Substitutions in a nanobody directed at the Inhibitor I9 domain of SBT3.1

The target is the Inhibitor I9 domain of the subtilisin-like protease SBT3.1 from Arabidopsis thaliana. The site combines beta strands with neighbouring helices and loops, and presents both hydrophobic side chains and exposed backbone groups.

Target sequence: VYIFYLGERKHDDPNLVTQSHLEILKSVLGSEEATNKSMVYSYHHGFSGFAAKLKPAEAEKLKKHPEVIILLENRK

Starting nanobody sequence: QLQLVESGGGLVQAGGSMRLSCAASGSISDYTMGWHRQAPGKQRELVAAIRYEVTLYDDSVKGRFTISRDNTKNTVYLQMNSLKVEDTAVYYCARIDLKDRRETYWGQGTQVTVSS

A model of the two together, with the target as the first chain:
Amino acid sequence: VYIFYLGERKHDDPNLVTQSHLEILKSVLGSEEATNKSMVYSYHHGFSGFAAKLKPAEAEKLKKHPEVIILLENRK
Amino acid sequence: QLQLVESGGGLVQAGGSMRLSCAASGSISDYTMGWHRQAPGKQRELVAAIRYEVTLYDDSVKGRFTISRDNTKNTVYLQMNSLKVEDTAVYYCARIDLKDRRETYWGQGTQVTVSS
Repeated sequence: VYIFYLGERKHDDPNLVTQSHLEILKSVLGSEEATNKSMVYSYHHGFSGFAAKLKPAEAEKLKKHPEVIILLENRK
Repeated sequence: QLQLVESGGGLVQAGGSMRLSCAASGSISDYTMGWHRQAPGKQRELVAAIRYEVTLYDDSVKGRFTISRDNTKNTVYLQMNSLKVEDTAVYYCARIDLKDRRETYWGQGTQVTVSS
């Protein structure tokens, strides 16, 4: 599981924050189905970020996304 | 209306173990189930989450806490080992729909107190 830190949230509405996370993830995974299976959690309190199950290559692509500030690997 | 009922909290000495349970009145299969905690004077924060077979832990609990689920019983568990005083908090179970956060349900919480 990888965690992507996106900085301060851009919306007060948690739904809009979580929808923006899904769109970012979809930009790499390419489909709604893959995106829905991959996301584990969406952080919207205090900061914006999300956790997703990804292959290493997918995580590297997402790390390059303009909104991604930090990539962390959440290993056991 | 979905109901979530936490149980298993109480008083425990530092270094001890405790298991929390969260029974849901409906299906949990396709949702993120989470354990959050709120210590006095702090905001509620994620401790652990599970969706399908994938788990996520806060760094402060990795290696000590284990989240698991039983979809046939609509129940989520949090096994807490090597407890520390800083783990003292009210622990809340949540069922989260990542596609519609209005469908997030919370339990009423269970107190965990870790004494030194």

Residues are numbered sequentially along each chain, without an antibody numbering scheme, and every substitution is in the binder. All structures and effects on binding are computed predictions, not measurements.

The starting interface centres on target Val40 and Tyr41. Binder Leu46, Leu56 and Ile96 surround that tyrosine, and framework His36 hydrogen-bonds to it. The target backbone makes hydrogen bonds with binder Thr32 at Val40, and with binder Arg51 at Asn36 and Met39. The starting design is the first parent sequence, meaning the best design so far, from which each candidate is made and against which it is compared.

Glutamine in place of Arg101, in CDR3, is predicted to be harmless, with no real gain. The arginine only grazes target Asn15, whereas the glutamine lies against target Pro14 and His44, hydrogen-bonds to Thr18 and makes a backbone hydrogen bond with Asn15. These added contacts bring no evident advantage, and Arg101 stays.

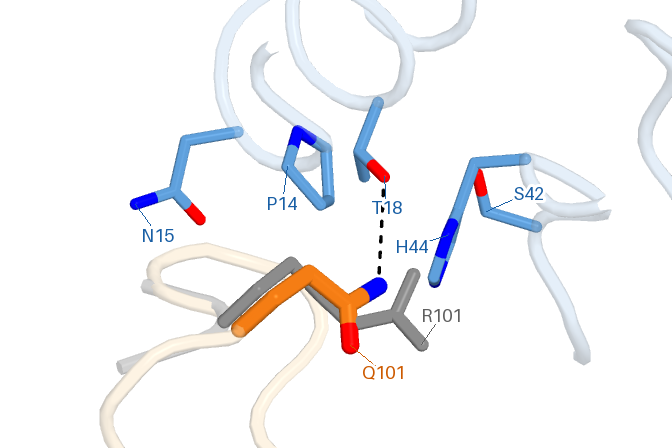
Glutamine (orange) in place of Arg101 (gray), with target Pro14, Asn15, Thr18 and His44 in blue. Each close-up shows one of several predicted models, with close polar atoms joined by dashes; the discussion ignores those that don't recur across predictions.

Phenylalanine in place of Leu56, in CDR2, is predicted to be very harmful. The leucine fits among target Ile3, Tyr41, Ala51 and Asn74, and the candidate cannot be placed reliably on the target. A rigid aromatic ring may be too bulky for this space, despite being hydrophobic.

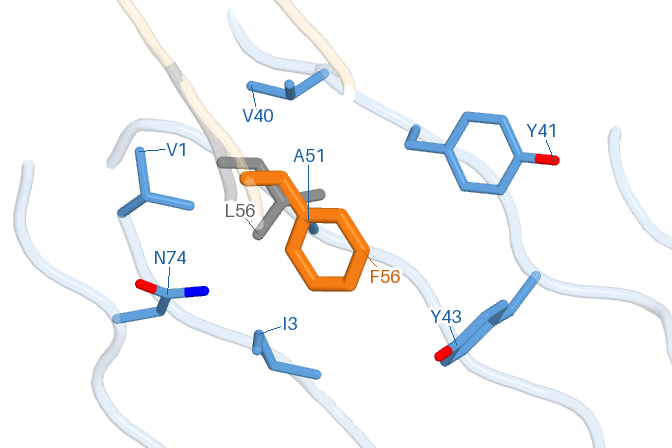
Phenylalanine in place of Leu56, near target Ile3, Tyr41, Ala51 and Asn74.

The next candidate pairs phenylalanine in place of Leu56 with isoleucine in place of Leu98, and it is predicted to be severely harmful. In the parent sequence, Leu98 of CDR3 rests on target Met39 and Val40. No dependable complex emerges, but the phenylalanine alone does as much, so the isoleucine cannot be judged.

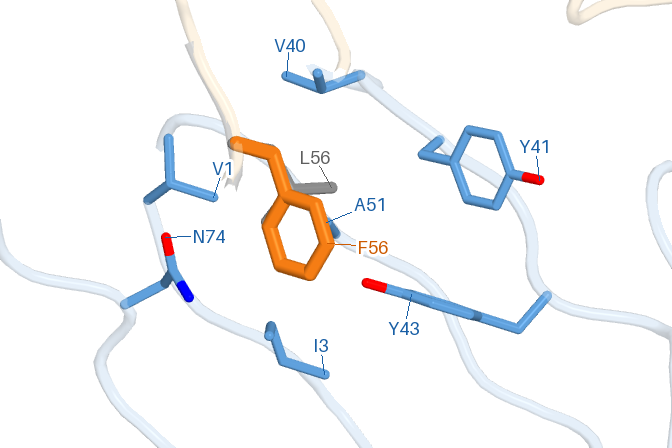
Phenylalanine in place of Leu56, overlaid on the parent pose beside target Ile3, Tyr41 and Ala51.

Tyrosine in place of Thr55, in CDR2, is predicted to be neutral. A marginal contact with target Val1 gives way to packing against target Lys76, and binder Gln43 gains a hydrogen bond to target His45. Lys76 ends the modelled chain, where packing may be worth little. The parent sequence is unchanged.

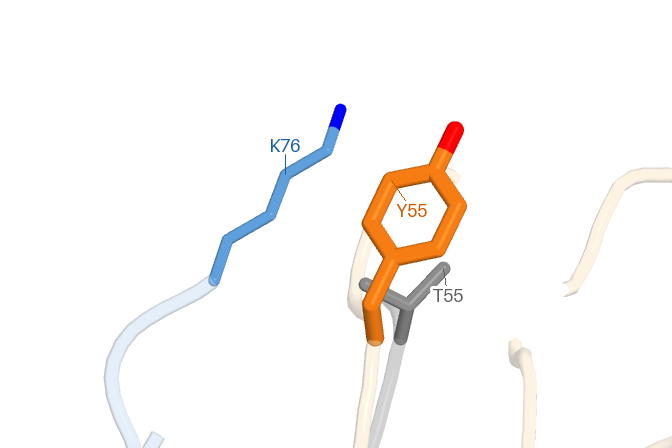
Tyrosine in place of Thr55, with target Lys76.

Together, histidine in place of Arg51 and tryptophan in place of Tyr52 are predicted to be very harmful. In the parent CDR2, the long arginine reaches the backbone of target Asn36 and Met39 and lies against Val40, while the tyrosine skims Lys37. The candidate has no well-defined binding mode. Histidine probably cannot span the same distance, although the tryptophan may also contribute.

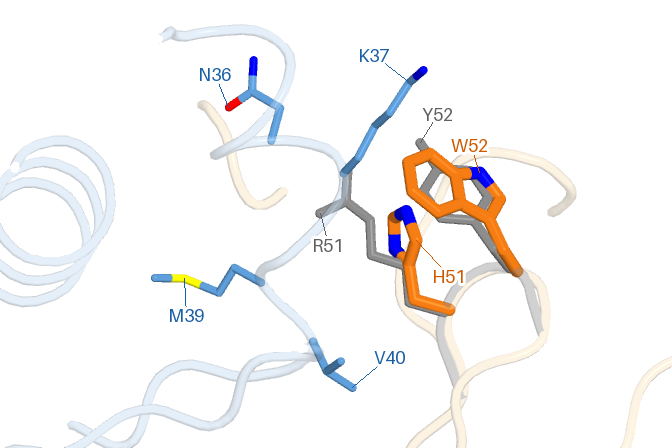
Histidine and tryptophan in place of Arg51 and Tyr52, overlaid on the parent pose near target Asn36, Lys37, Met39 and Val40.

Tryptophan in place of Val54, also in CDR2, is predicted to be helpful. It keeps the valine's contacts with target Val40 and Lys53 and extends to Lys37 and Ser38, while binder Arg51 gains packing against target Lys37. The broad indole ring plausibly covers surface that valine leaves open here. This candidate becomes the parent sequence.

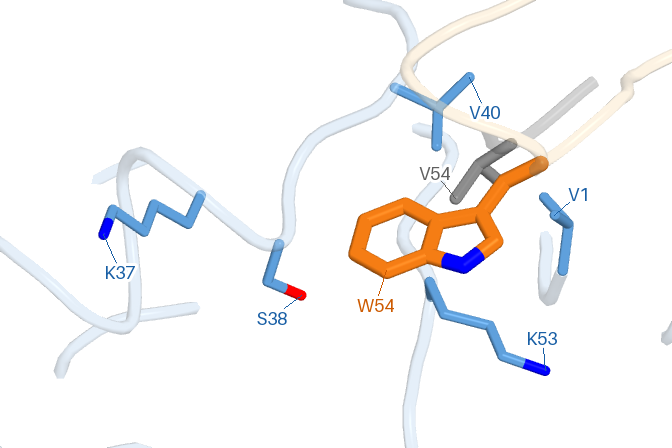
Tryptophan in place of Val54, among target Lys37, Ser38, Val40 and Lys53.

Tryptophan in place of Leu56 is predicted to be severely harmful. The leucine's fit against target Ile3, Tyr41, Ala51 and Asn74 is replaced by no credible arrangement of the complex. Taken with the phenylalanine result, this suggests that position 56 lacks room for a large ring.

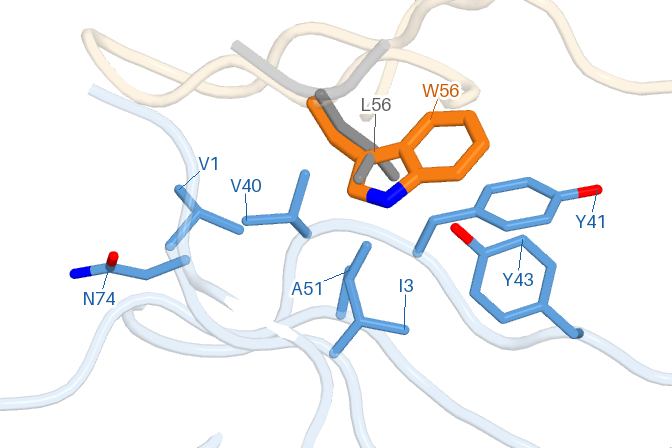
Tryptophan in place of Leu56, near target Ile3, Tyr41, Ala51 and Asn74.

Combining valine in place of Thr32 with tyrosine in place of Arg102 is predicted to be very harmful. Valine resembles threonine in shape but lacks the hydroxyl that presumably links this CDR1 position to the backbone of target Val40. Arg102, in CDR3, lies along target Asn15, Thr18 and Gln19 and hydrogen-bonds to the last. The candidate's placement is uncertain, and either substitution could be responsible.

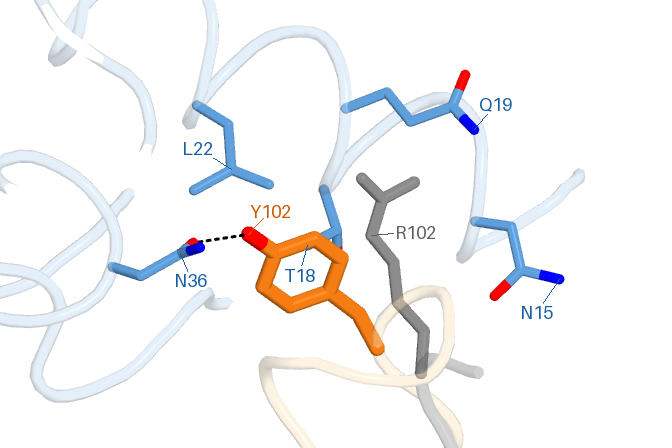
Tyrosine in place of Arg102, beside target Asn15, Thr18 and Gln19.

Leucine in place of Arg51, with tyrosine in place of Arg102, is predicted to be highly harmful as well. Leucine might pack near target Lys37 and Val40, but its side chain cannot donate the arginine's hydrogen bonds to the target backbone. No reliable complex is obtained. Because the tyrosine is shared with the previous candidate, it remains a possible cause in both.

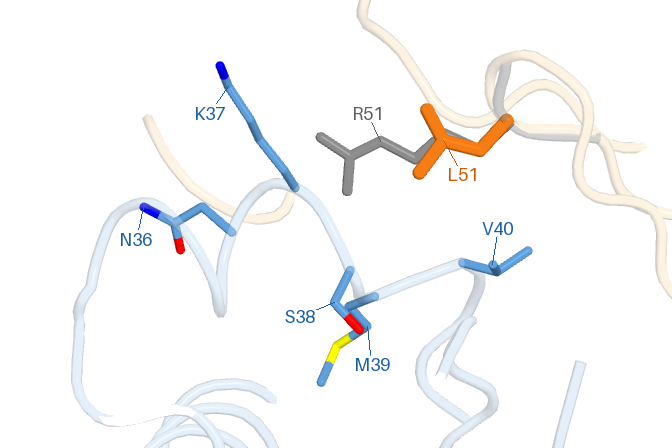
Leucine in place of Arg51, overlaid on the parent pose with target Asn36, Lys37, Met39 and Val40.

In CDR3, tryptophan in place of Leu98 is predicted to be helpful. Leucine touches target Met39 and Val40, and tryptophan adds Tyr41, Ser42 and the helical Thr18. Some contacts disappear elsewhere: binder Arg51 with target Val40, binder Trp54 with target Lys37, and the backbone hydrogen bond from binder Tyr57 to target Asn74. Wider coverage of the central strand appears to outweigh these losses, and Trp98 joins Trp54 in the parent sequence.

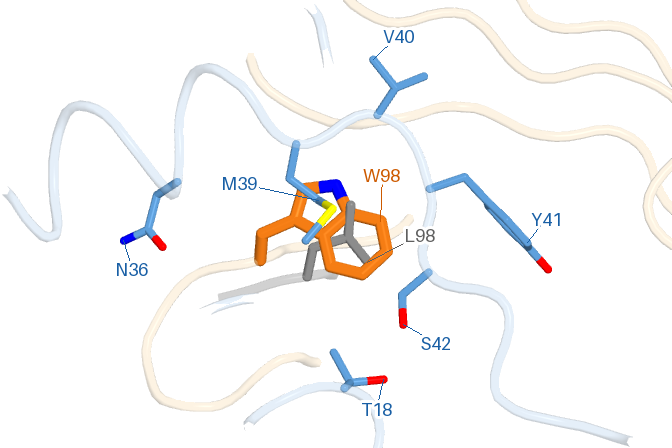
Tryptophan in place of Leu98, with target Thr18, Met39, Val40, Tyr41 and Ser42.

Valine in place of Tyr52 plus isoleucine in place of Leu56 is predicted to be harmful. Position 52 loses its faint contact with target Lys37. The isoleucine retains target Tyr41 and Ala51 but loses Ile3 and Val40, and new packing of binder Arg102 on target Thr18 does not compensate. Branching close to the backbone may suit position 56 poorly, though the two effects cannot be separated.

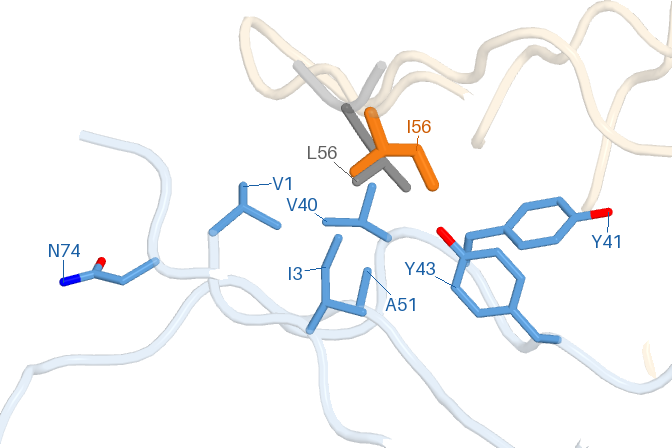
Isoleucine in place of Leu56, near target Ile3, Val40, Tyr41 and Ala51.

Phenylalanine in place of Tyr57 and histidine in place of Arg102 are jointly predicted to be harmless, and are not carried forward. In CDR2, position 57 trades a light touch on target Asn74 for packing against Lys76. The histidine rests on target Asn15 without the arginine's hydrogen bonds to that residue's backbone and to Gln19, which suggests that those bonds are dispensable.

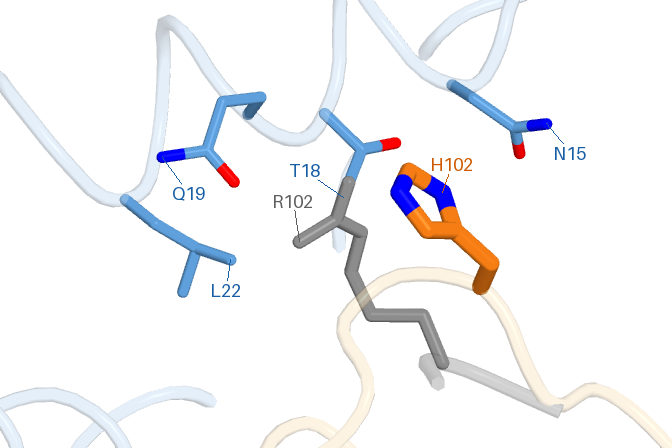
Histidine in place of Arg102, beside target Asn15, Thr18, Gln19 and Leu22.

On its own, histidine in place of Tyr52 is predicted to be harmful. The tyrosine only brushes target Lys37, and the histidine makes no consistent contact. So small a difference does not explain the result, although the larger ring might help to shape CDR2.

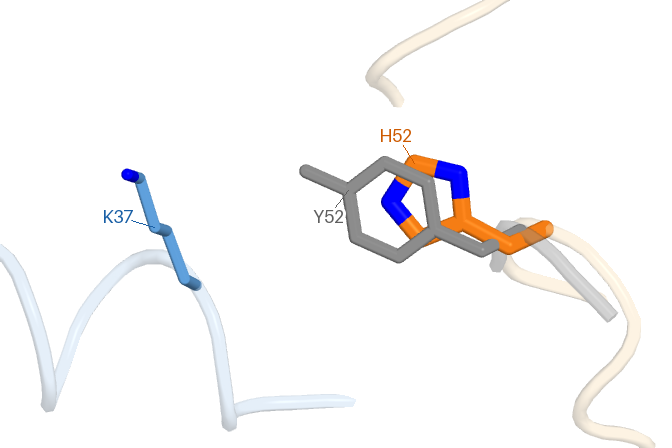
Histidine in place of Tyr52, with target Lys37.

Valine in place of Trp54, restoring the starting residue, together with valine in place of Arg102, is predicted to be helpful. Binder Val54 keeps target Val1, Val40 and Lys53 but gives up Ser38. Binder Val102 loses the arginine's hydrogen bonds and sits just within reach of target Thr18 and Leu22. Elsewhere, binder Arg51 gains a hydrogen bond to target Asn36 and regains Val40, binder Glu45 meets target His45, and binder Leu56 loses target Ile3 and Tyr41. Smaller side chains may let the nanobody settle differently, but neither substitution can be credited alone. Both enter the parent sequence.

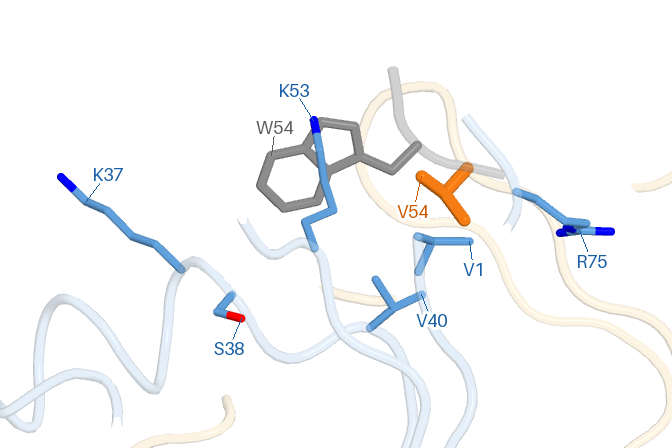
Valine in place of Trp54, among target Val1, Ser38, Val40 and Lys53.

Tyrosine in place of Lys99, in CDR3, is predicted to be harmful. The lysine makes only glancing contact with target Leu22, Glu32 and Asn36, whereas the tyrosine presses against Glu32 and Asn36. Binder Glu45 also loses target His45. Removing a positive charge near the acidic Glu32 may cost more than the ring's packing returns.

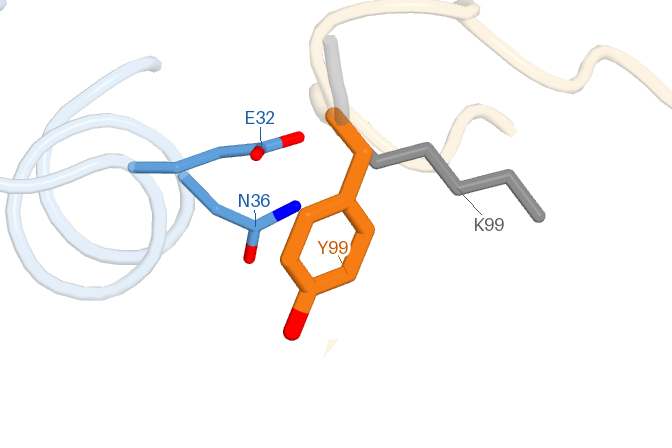
Tyrosine in place of Lys99, beside target Glu32 and Asn36.

With serine in place of Arg51 and tyrosine in place of Val54, the effect is predicted to be very harmful. The serine touches target Val40 and hydrogen-bonds to Lys53, but the arginine's bonds to Asn36 and Met39 are gone. The tyrosine keeps target Val1 and Lys53 while exchanging Val40 for Lys76. Binder Tyr52 loses its hydrogen bond to the backbone of target Lys37, and binder Glu53 its salt bridge with target Lys53. New hydrogen bonds from binder Trp98 and Asp100 apparently cannot offset this disruption of CDR2.

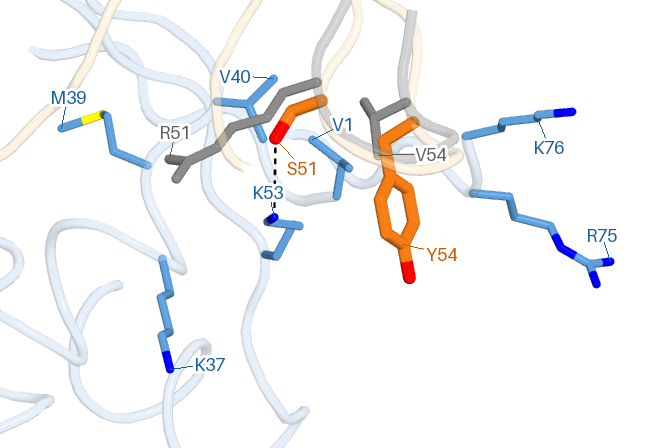
Serine and tyrosine in place of Arg51 and Val54, with target Val1, Met39, Val40, Lys53 and Lys76.

Asparagine in place of Tyr52 is predicted to be harmful. In this parent sequence the tyrosine lies against target Lys37 and Lys53 and hydrogen-bonds to the Lys37 backbone. Asparagine holds no lasting contact, and the salt bridge between binder Glu53 and target Lys53 disappears. A short polar side chain seems unable to replace the ring's reach and surface.

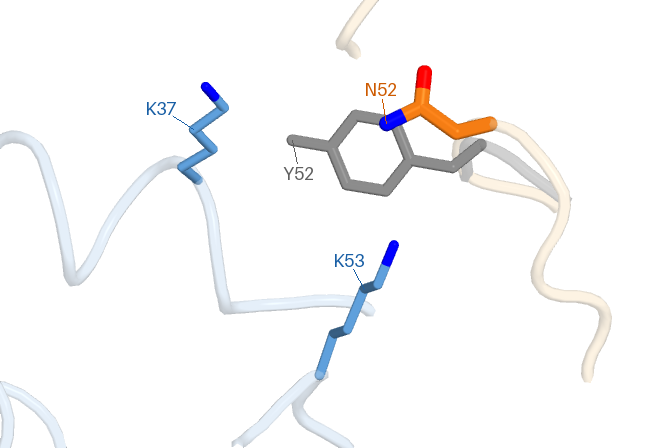
Asparagine in place of Tyr52, near target Lys37 and Lys53.

The pairing of tyrosine in place of Arg51 with isoleucine in place of Leu56 is predicted to be severely harmful. The arginine bonds to target Asn36 and Met39 and the leucine rests on Val40 and Ala51, whereas the candidate finds no convincing orientation. A phenol is unlikely to reproduce the hydrogen bonding of a guanidinium group, but the isoleucine may share responsibility.

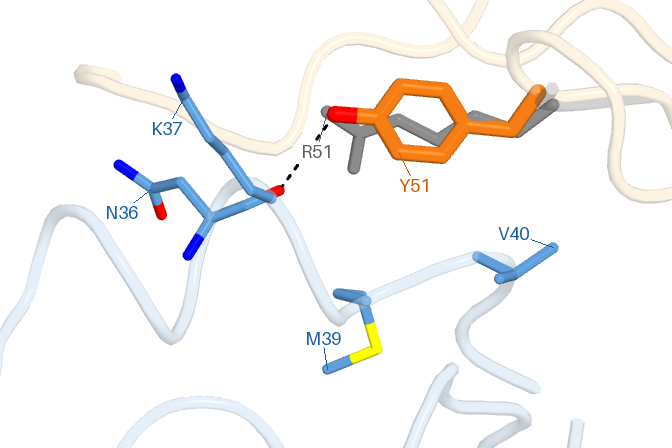
Tyrosine in place of Arg51, with target Asn36, Lys37, Met39 and Val40.

The best design overall has tryptophan in place of Leu98 and valine in place of Arg102, with position 54 back at its starting valine. It is predicted to be far better than the starting design, and its interface is modelled with confidence.

Final nanobody sequence: QLQLVESGGGLVQAGGSMRLSCAASGSISDYTMGWHRQAPGKQRELVAAIRYEVTLYDDSVKGRFTISRDNTKNTVYLQMNSLKVEDTAVYYCARIDWKDRVETYWGQGTQVTVSS

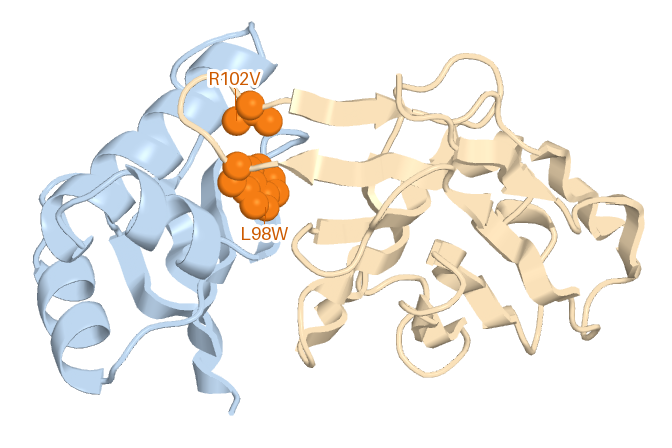
The final complex, with the target pale blue, the binder pale orange, and the changed side chains Trp98 and Val102 as orange spheres.

The predictions favor a binder that covers the strand around target Val40 and Tyr41 with hydrophobic side chains while hydrogen-bonding to the nearby backbone. On the binder, this means a broad tryptophan at position 98, leucine at 56, tyrosine at 52 against the target lysines, and probably a long hydrogen-bond donor, arginine, at 51. Every candidate lacking that arginine fares far worse, though each carries a second substitution. Binder Thr32, His36, Leu46 and Ile96 complete the modelled core, and Glu53 supplies a salt bridge, but none is varied alone.

Valines at binder positions 54 and 102 are favored as a pair alongside Trp98, although tryptophan at 54 is helpful in the starting background. Positions 55, 57 and 101 tolerate the substitutions tried, without benefit. The predictions argue against large aromatic rings at 56, smaller residues at 52 and tyrosine in place of Lys99, and they show no dependable gain from simply adding contacts at the edge of the site.